# Mutational analysis of a minibinder designed against Hfq

The surface considered here consists of β-strands, their connecting loops and a short helical stretch of the RNA-binding protein Hfq from Acidobacteriota. The binder is a 94-residue miniprotein. Every structure and every effect on binding described below is predicted by computation, and none has been measured.

Target sequence: MERIEQATQDAFLNAVRRDHISVTVYLVSGIRLIGRIKGFDKYSILLDAGQQEMLIFKHAISTITRPKGESDASHEGPRAPASE

Starting binder sequence: SAYELFRISYLIFGMRRNKRDAERSLRELRRYVRRLGADEAEIERLLRRLRDLVLNRAGEPTYKEEKFRIAREIFSEFAKVRPNFRFIFEPSSQ

Predicted complex (target, then binder):
Amino acid sequence: MERIEQATQDAFLNAVRRDHISVTVYLVSGIRLIGRIKGFDKYSILLDAGQQEMLIFKHAISTITRPKGESDASHEGPRAPASE
Amino acid sequence: SAYELFRISYLIFGMRRNKRDAERSLRELRRYVRRLGADEAEIERLLRRLRDLVLNRAGEPTYKEEKFRIAREIFSEFAKVRPNFRFIFEPSSQ
Repeated sequence: MERIEQATQDAFLNAVRRDHISVTVYLVSGIRLIGRIKGFDKYSILLDAGQQEMLIFKHAISTITRPKGESDASHEGPRAPASE
Repeated sequence: SAYELFRISYLIFGMRRNKRDAERSLRELRRYVRRLGADEAEIERLLRRLRDLVLNRAGEPTYKEEKFRIAREIFSEFAKVRPNFRFIFEPSSQ
């Protein structure tokens, strides 16, 4: 379970880092941080928030999302109103 | 640099419950303390607590909480010499 969860997390992190996608990091505290992921390992993420670089320990993170409302893992190509 | 602090995090949280491996990680951590100019005496005290926790107390229910507490103190010492870098260690931390 932990190994599967890490592999999925790593794929997401690699994609946003590789494509220089700005992400929103939601901390468990409710604080929101916006920036680009410069690197990560098993325990932490290095976030470039412009004015500061932040080392964020993963245990402090609730979730990480791409801004703009569209899933980065749409996997279906351009969004179409299929059922709509 | 931010990379060095990233490596320090990896050495702390990845320290294995094996005497030889733990001592290797501790030696590497001590090298970073000296290179970065952090308070060697204070960090050494914290590293001894970390060593004891990892090698002797890894089965305790408070293990994870204690490990994070020690790590927070270690990074607080590094923060004193790296003012342009922030650590988000705990959810409620400022």

Each round applies one or two mutations to the parent, meaning the best design so far, and compares the result with it. Mutations always refer to the binder. The first parent is the starting design, which cannot be placed on the target with confidence.

Round 1. F85Y, in the binder's strand, leaves the ranking essentially unchanged. The mutation adds a hydroxyl to an aromatic ring, but neither version has a reliable position on Hfq, so there are no contacts to compare. The starting design remains the parent.

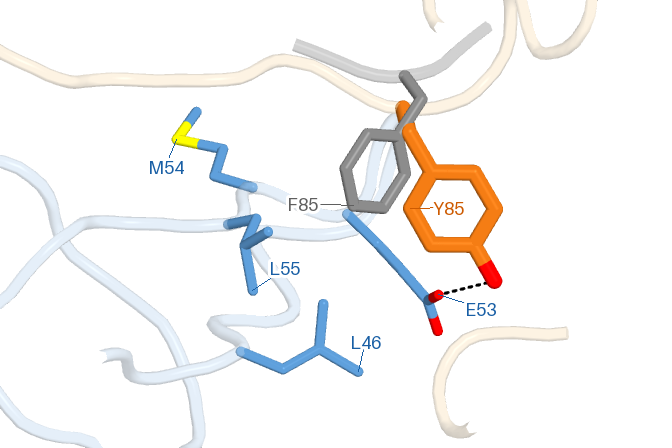
Binder mutation F85Y near target L46, E53, M54 and L55, with the old side chain in gray, the new one in orange and target residues in blue. Each close-up shows one of several predicted models, with close polar atoms joined by dashes; only those that persist from model to model count as bonds in the text.

Round 2. S9N, in the first helix, is predicted to be neutral. One small polar side chain gives way to a somewhat larger one, and the placement of the binder stays uncertain. A tie between two unplaced designs says little about what this position would need in a formed interface. Serine is retained.

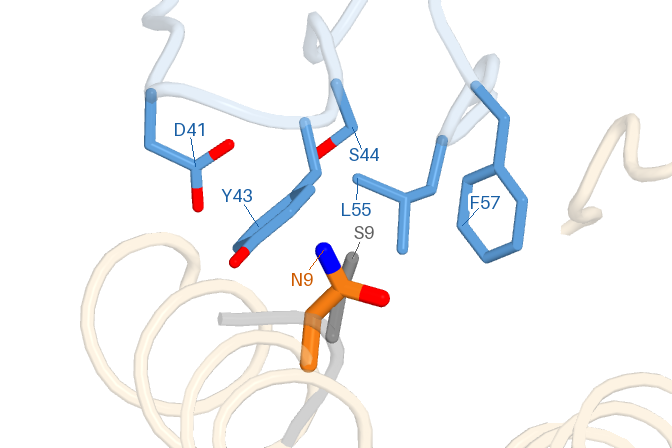
Binder mutation S9N with target D41, Y43, S44, L55 and F57.

Round 3. F6V, also in the first helix, ranks far higher. The binder now adopts a well-defined position, with V6 against target G39, F40 and D41. Glycine has no side chain, so a helix can approach the target backbone closely there; a compact valine plausibly allows an approach that the phenyl ring obstructs. In the same model, the binder's strand pairs with the target strand carrying E53, L55 and F57. This variant becomes the parent.

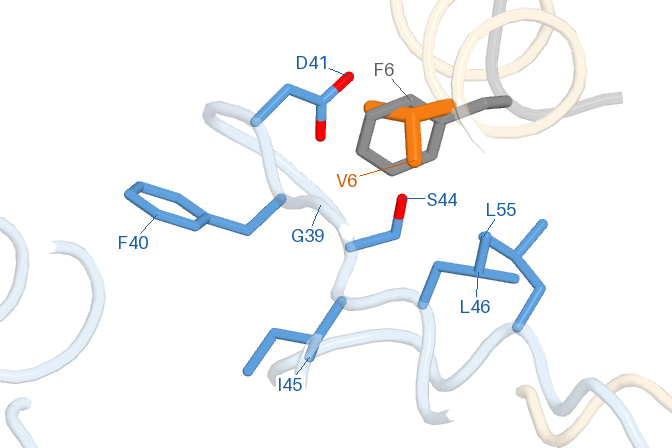
Binder mutation F6V with target G39, F40, D41 and neighboring residues.

Round 4. The predicted effect of I88R, in the binder's strand, is strongly negative. In the parent, I88 rests against target L27 and I56, while its backbone forms hydrogen bonds with those of target L55 and F57. With arginine, the complex is no longer reliably defined. A long, charged side chain probably cannot be accommodated on this hydrophobic patch, and the strand pairing may fail along with it. I88 is kept.

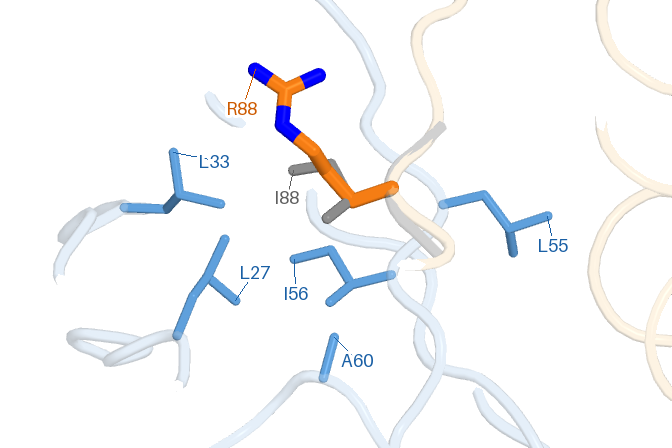
Binder mutation I88R with target L27, L33, L55, I56 and A60.

Round 5. S1L/N84Q, which alters the N-terminus and the loop before the strand, is much inferior by the score. Binder S1 has no persistent target contact in the parent, whereas N84 makes a main-chain hydrogen bond with target E53. The double mutant has no dependable docking position. Glutamine could in principle make the same bond, so the contacts do not explain the loss, and neither mutation can be singled out. Both are discarded.

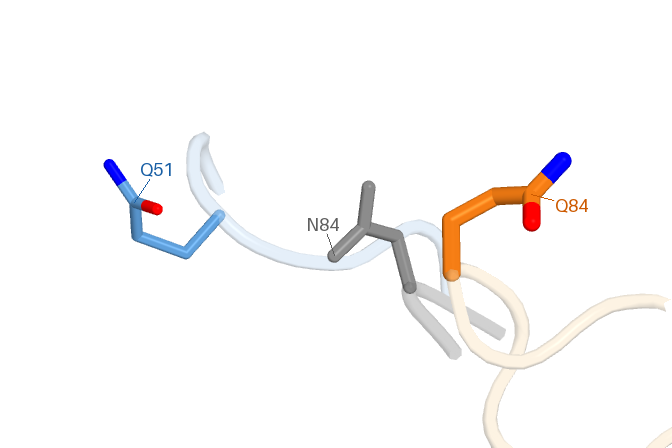
Binder mutation N84Q beside target Q51.

Round 6. R86Y, in the strand, ranks far lower than the parent. R86 lies against target Q52 and pairs through its backbone with target E53 and L55; with tyrosine, the binder's placement becomes uncertain. A flexible, polar arginine may suit the space beside the glutamine better than a rigid ring does. Even where a strand binds through its backbone, the side chains appear to matter. The parent stands.

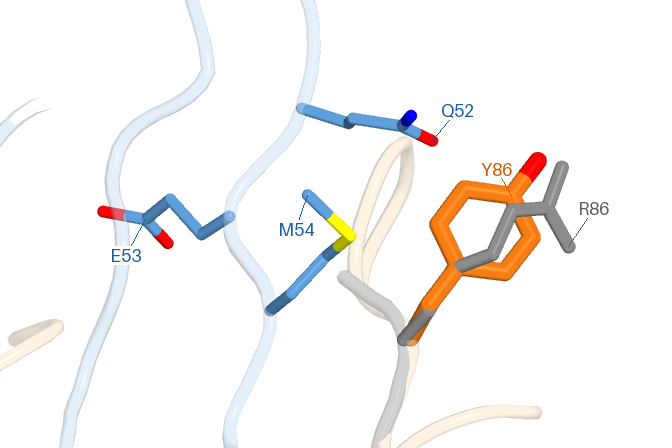
Binder mutation R86Y with target Q52, E53 and M54.

Round 7. V6I, in the first helix, is predicted to be harmful. Isoleucine keeps the contacts with target G39, F40 and D41 and also reaches I45, L46 and L55, but binder P91 loses its contact with target A60. The extra carbon may shift the binder enough to disturb a distant part of the interface. More local contact does not produce a better design here, and valine stays.

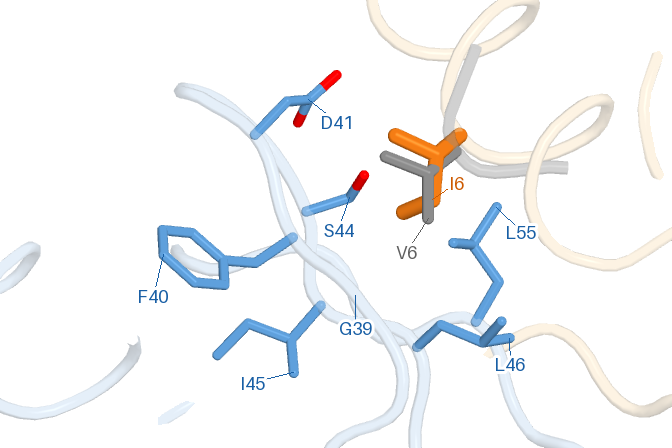
Binder mutation V6I with target G39, F40, D41, I45, L46 and L55.

Round 8. F89M, in the loop after the strand, is superior by the score. Methionine preserves the packing against target F57, and the backbone at this position gains a hydrogen bond to target H59. Binder S9 and F75 also come into contact with F57, while binder F68 moves from F57 to H59. A slimmer, more flexible side chain seems to let its neighbors settle around the target's aromatic ring. F89M is carried forward.

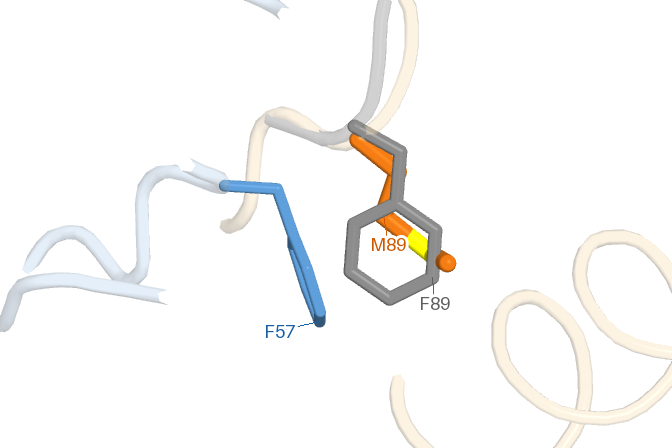
Binder mutation F89M beside target F57.

Round 9. F13M/N84R, in the first helix and the loop before the strand, has a large positive predicted effect. M13 lies against target Y43 and F57 as the phenylalanine does, although a backbone hydrogen bond to Y43 is lost. R84 retains the main-chain pairing with target E53 and adds hydrogen bonds to the backbone of target G50 and Q51, a role suited to arginine's reach and multiple donors. Elsewhere, binder Y10, F68 and R86 gain contacts with target K42, F57 and M54, respectively. The new bonds to the target loop are a plausible contributor, but neither mutation is tested alone. Both pass into the new parent.

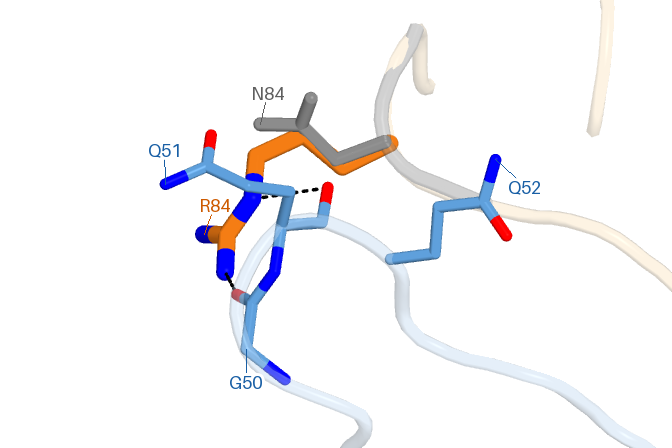
Binder mutation N84R with target G50, Q51 and Q52.

Round 10. With Y10R/F87V, in the first helix and the strand, the design ranks much lower. Y10 covers target D41, K42 and Y43, whereas arginine keeps only the packing and backbone hydrogen bond with D41. V87 engages target L55 and F57, where F87 only grazes L55. Binder S9 and R86 lose their contacts with target F57 and M54, respectively. Replacing an aromatic ring with a positive charge next to a target lysine could be costly, though the strand mutation may share responsibility. Neither is retained.

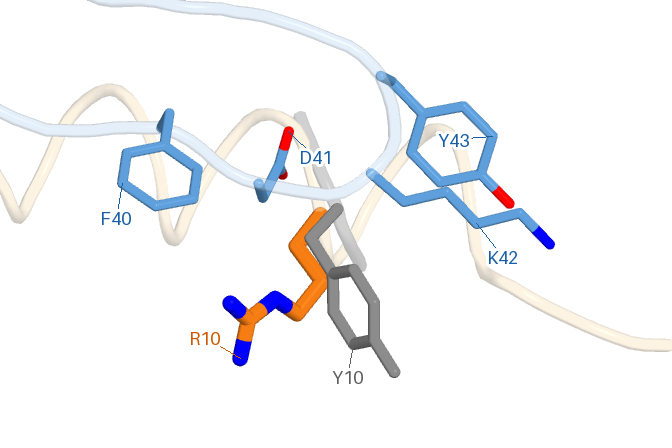
Binder mutation Y10R with target F40, D41, K42 and Y43.

Round 11. V6L is inferior to the parent by the score. In this parent, V6 touches target F40, D41 and L46; leucine gives up L46 and picks up G39 and L55. Binder Y3 gains packing and a hydrogen bond with target K38, but binder S9 leaves target F57, and binder Y10 loses its backbone hydrogen bond to target D41. As with isoleucine, the larger side chain appears to change how the helix sits. The parent is unchanged.

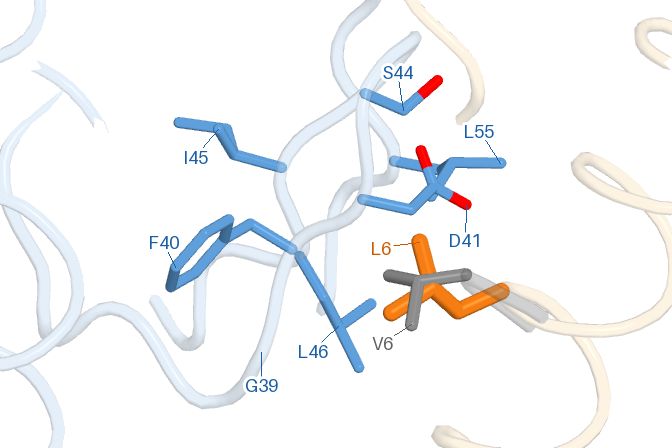
Binder mutation V6L with target G39, F40, D41, L46 and L55.

Round 12. A2N, at the start of the first helix, is predicted to be harmless but brings no gain. Alanine contacts target K38 and L46, and asparagine keeps only L46. The K38 contact therefore seems to contribute little, as might be expected at the rim of an interface. Alanine remains in the parent.

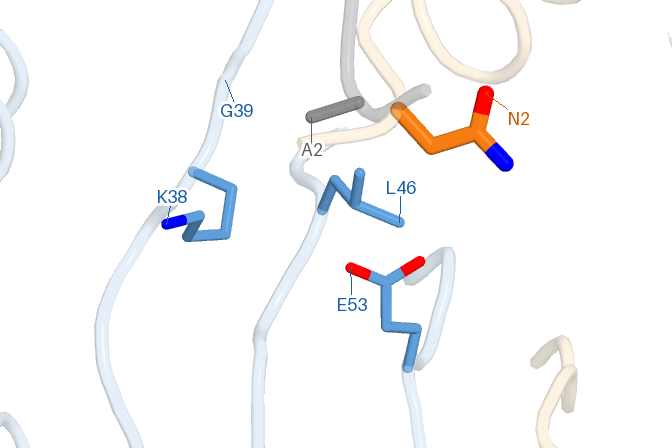
Binder mutation A2N with target K38, G39, L46 and E53.

Round 13. For V6L/E90G, in the first helix and the loop after the strand, the predicted effect is negative. L6 contacts target G39, F40, D41, S44 and L55, but no longer L46. Binder Y3 gains contacts with target K38 and L46, while binder S9 again leaves target F57, and binder Y10 loses both its hydrogen bond to target D41 and its packing on K42. Position 90 only brushes target H59 and A60, whether glutamate or glycine. The resemblance to round 11 suggests that leucine is enough to account for the decline. The pair is rejected.

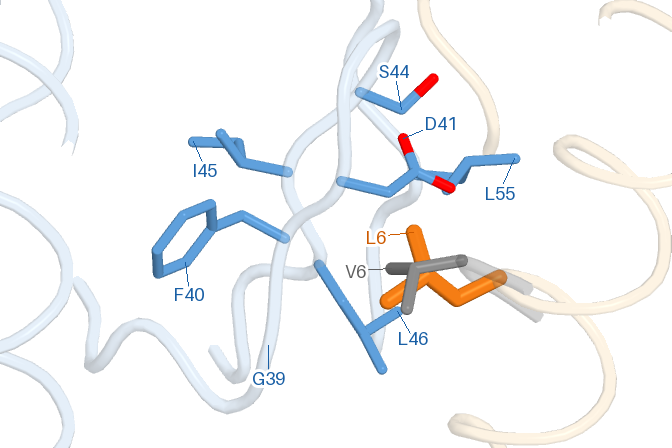
Binder mutation V6L with target G39, F40, D41, S44 and L55.

Round 14. Y10F/F85L, in the first helix and the strand, is predicted to be very harmful. F10 still meets target D41 and Y43 but lacks the K42 contact and the backbone hydrogen bond to D41. L85 loses the phenylalanine's packing against target L55 and makes only marginal contact with E53. Binder A2, S9 and P91 also separate from target L46, F57 and H59, respectively. Such scattered losses suggest a general loosening, which cannot be assigned to either mutation alone. Y10 and F85 are kept.

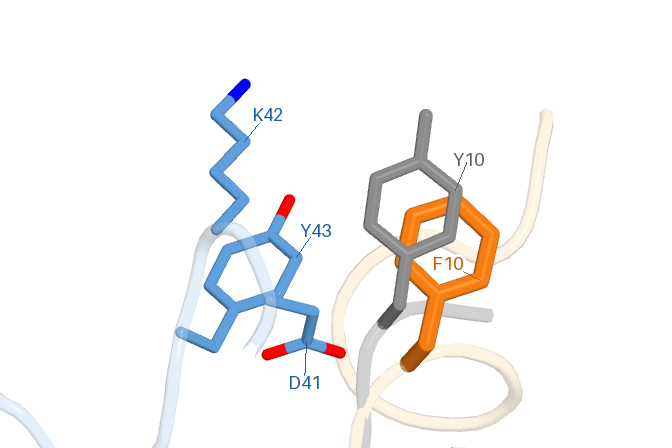
Binder mutation Y10F with target D41, K42 and Y43.

Round 15. F85W, in the strand, ranks far lower. Tryptophan, like leucine, fails to keep the contact with target L55 and merely skims E53. Binder L5 and F87 now reach L55, and L5 also meets E53. However, binder V6 loses target F40, and binder S9 loses both its hydrogen bond to target S44 and its packing on F57. The indole is probably too bulky for the space that phenylalanine occupies, forcing the helix to adjust. The mutation is not carried forward.

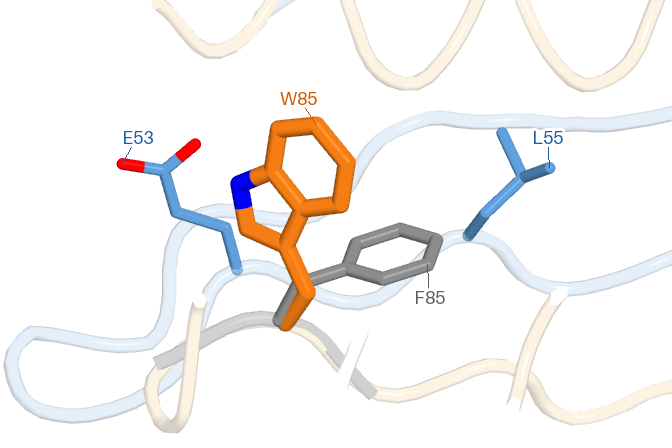
Binder mutation F85W with target E53 and L55.

Round 16. Y32L, in the second helix, is about level with the parent by the score. Neither side chain makes a lasting contact with Hfq, which probably explains the tolerance. Binder V6 loses its contact with target L46, with no evident cost. The parent is retained.

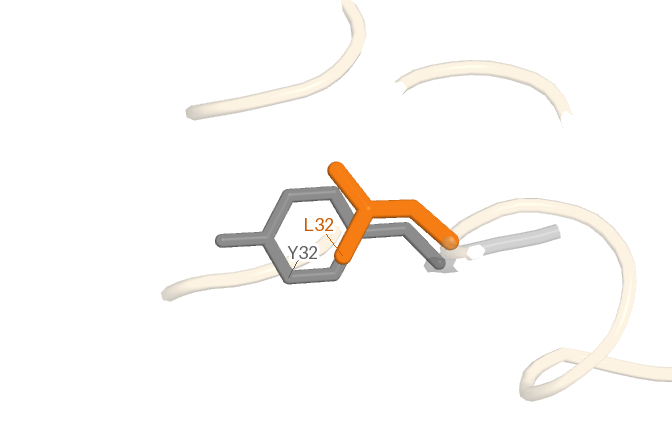
Binder mutation Y32L, with no target residue near enough to be drawn.

The best design overall is the one obtained in round 9. It carries F6V/F13M/N84R/F89M, ranks far higher than the starting design and has a confidently predicted interface.

Final binder sequence: SAYELVRISYLIMGMRRNKRDAERSLRELRRYVRRLGADEAEIERLLRRLRDLVLNRAGEPTYKEEKFRIAREIFSEFAKVRPRFRFIMEPSSQ

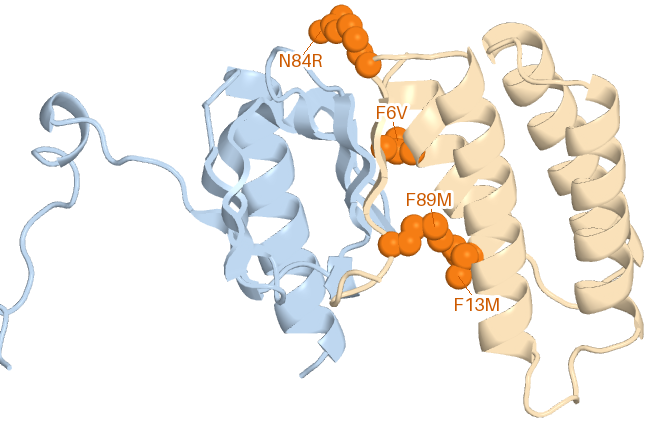
The final complex, with the target in pale blue, the binder in pale orange and side chains that differ from the start as orange spheres.

On this surface of Hfq, the predictions favor a binder that extends the target's β-sheet. Binder positions 84, 86 and 88 pair through their backbones with target E53, L55 and F57. The favored side chains along this segment are phenylalanine at 85 against target L55, arginine at 86 along target Q52 and M54, and a hydrophobic isoleucine at 88 against target L27, M54 and I56. Arginine at 84 reaches the backbone of the adjoining target loop, although its predicted benefit is seen only together with methionine at 13.

The first helix supplies the other main part of the modelled interface. Compact valine is preferred at position 6, serine at 9 hydrogen-bonds to target S44, and tyrosine at 10 covers target D41, K42 and Y43. Target F57 is surrounded by binder S9, M13, F68, F75 and M89, with flexible methionine preferred to phenylalanine at 89. The contact between binder S9 and target F57 may signal a well-seated helix, since it disappears in every lower-ranking variant of the final design.

The predictions disfavor side chains larger than valine at binder position 6, tryptophan at 85, tyrosine at 86 and arginine at 88. Replacing Y10 also looks risky, though that evidence comes only from double mutants. Positions 2 and 32 tolerate the substitutions tried. Overall, the favored side chains are those that let helix and strand sit on the target together, even when a bulkier residue would touch more of it locally.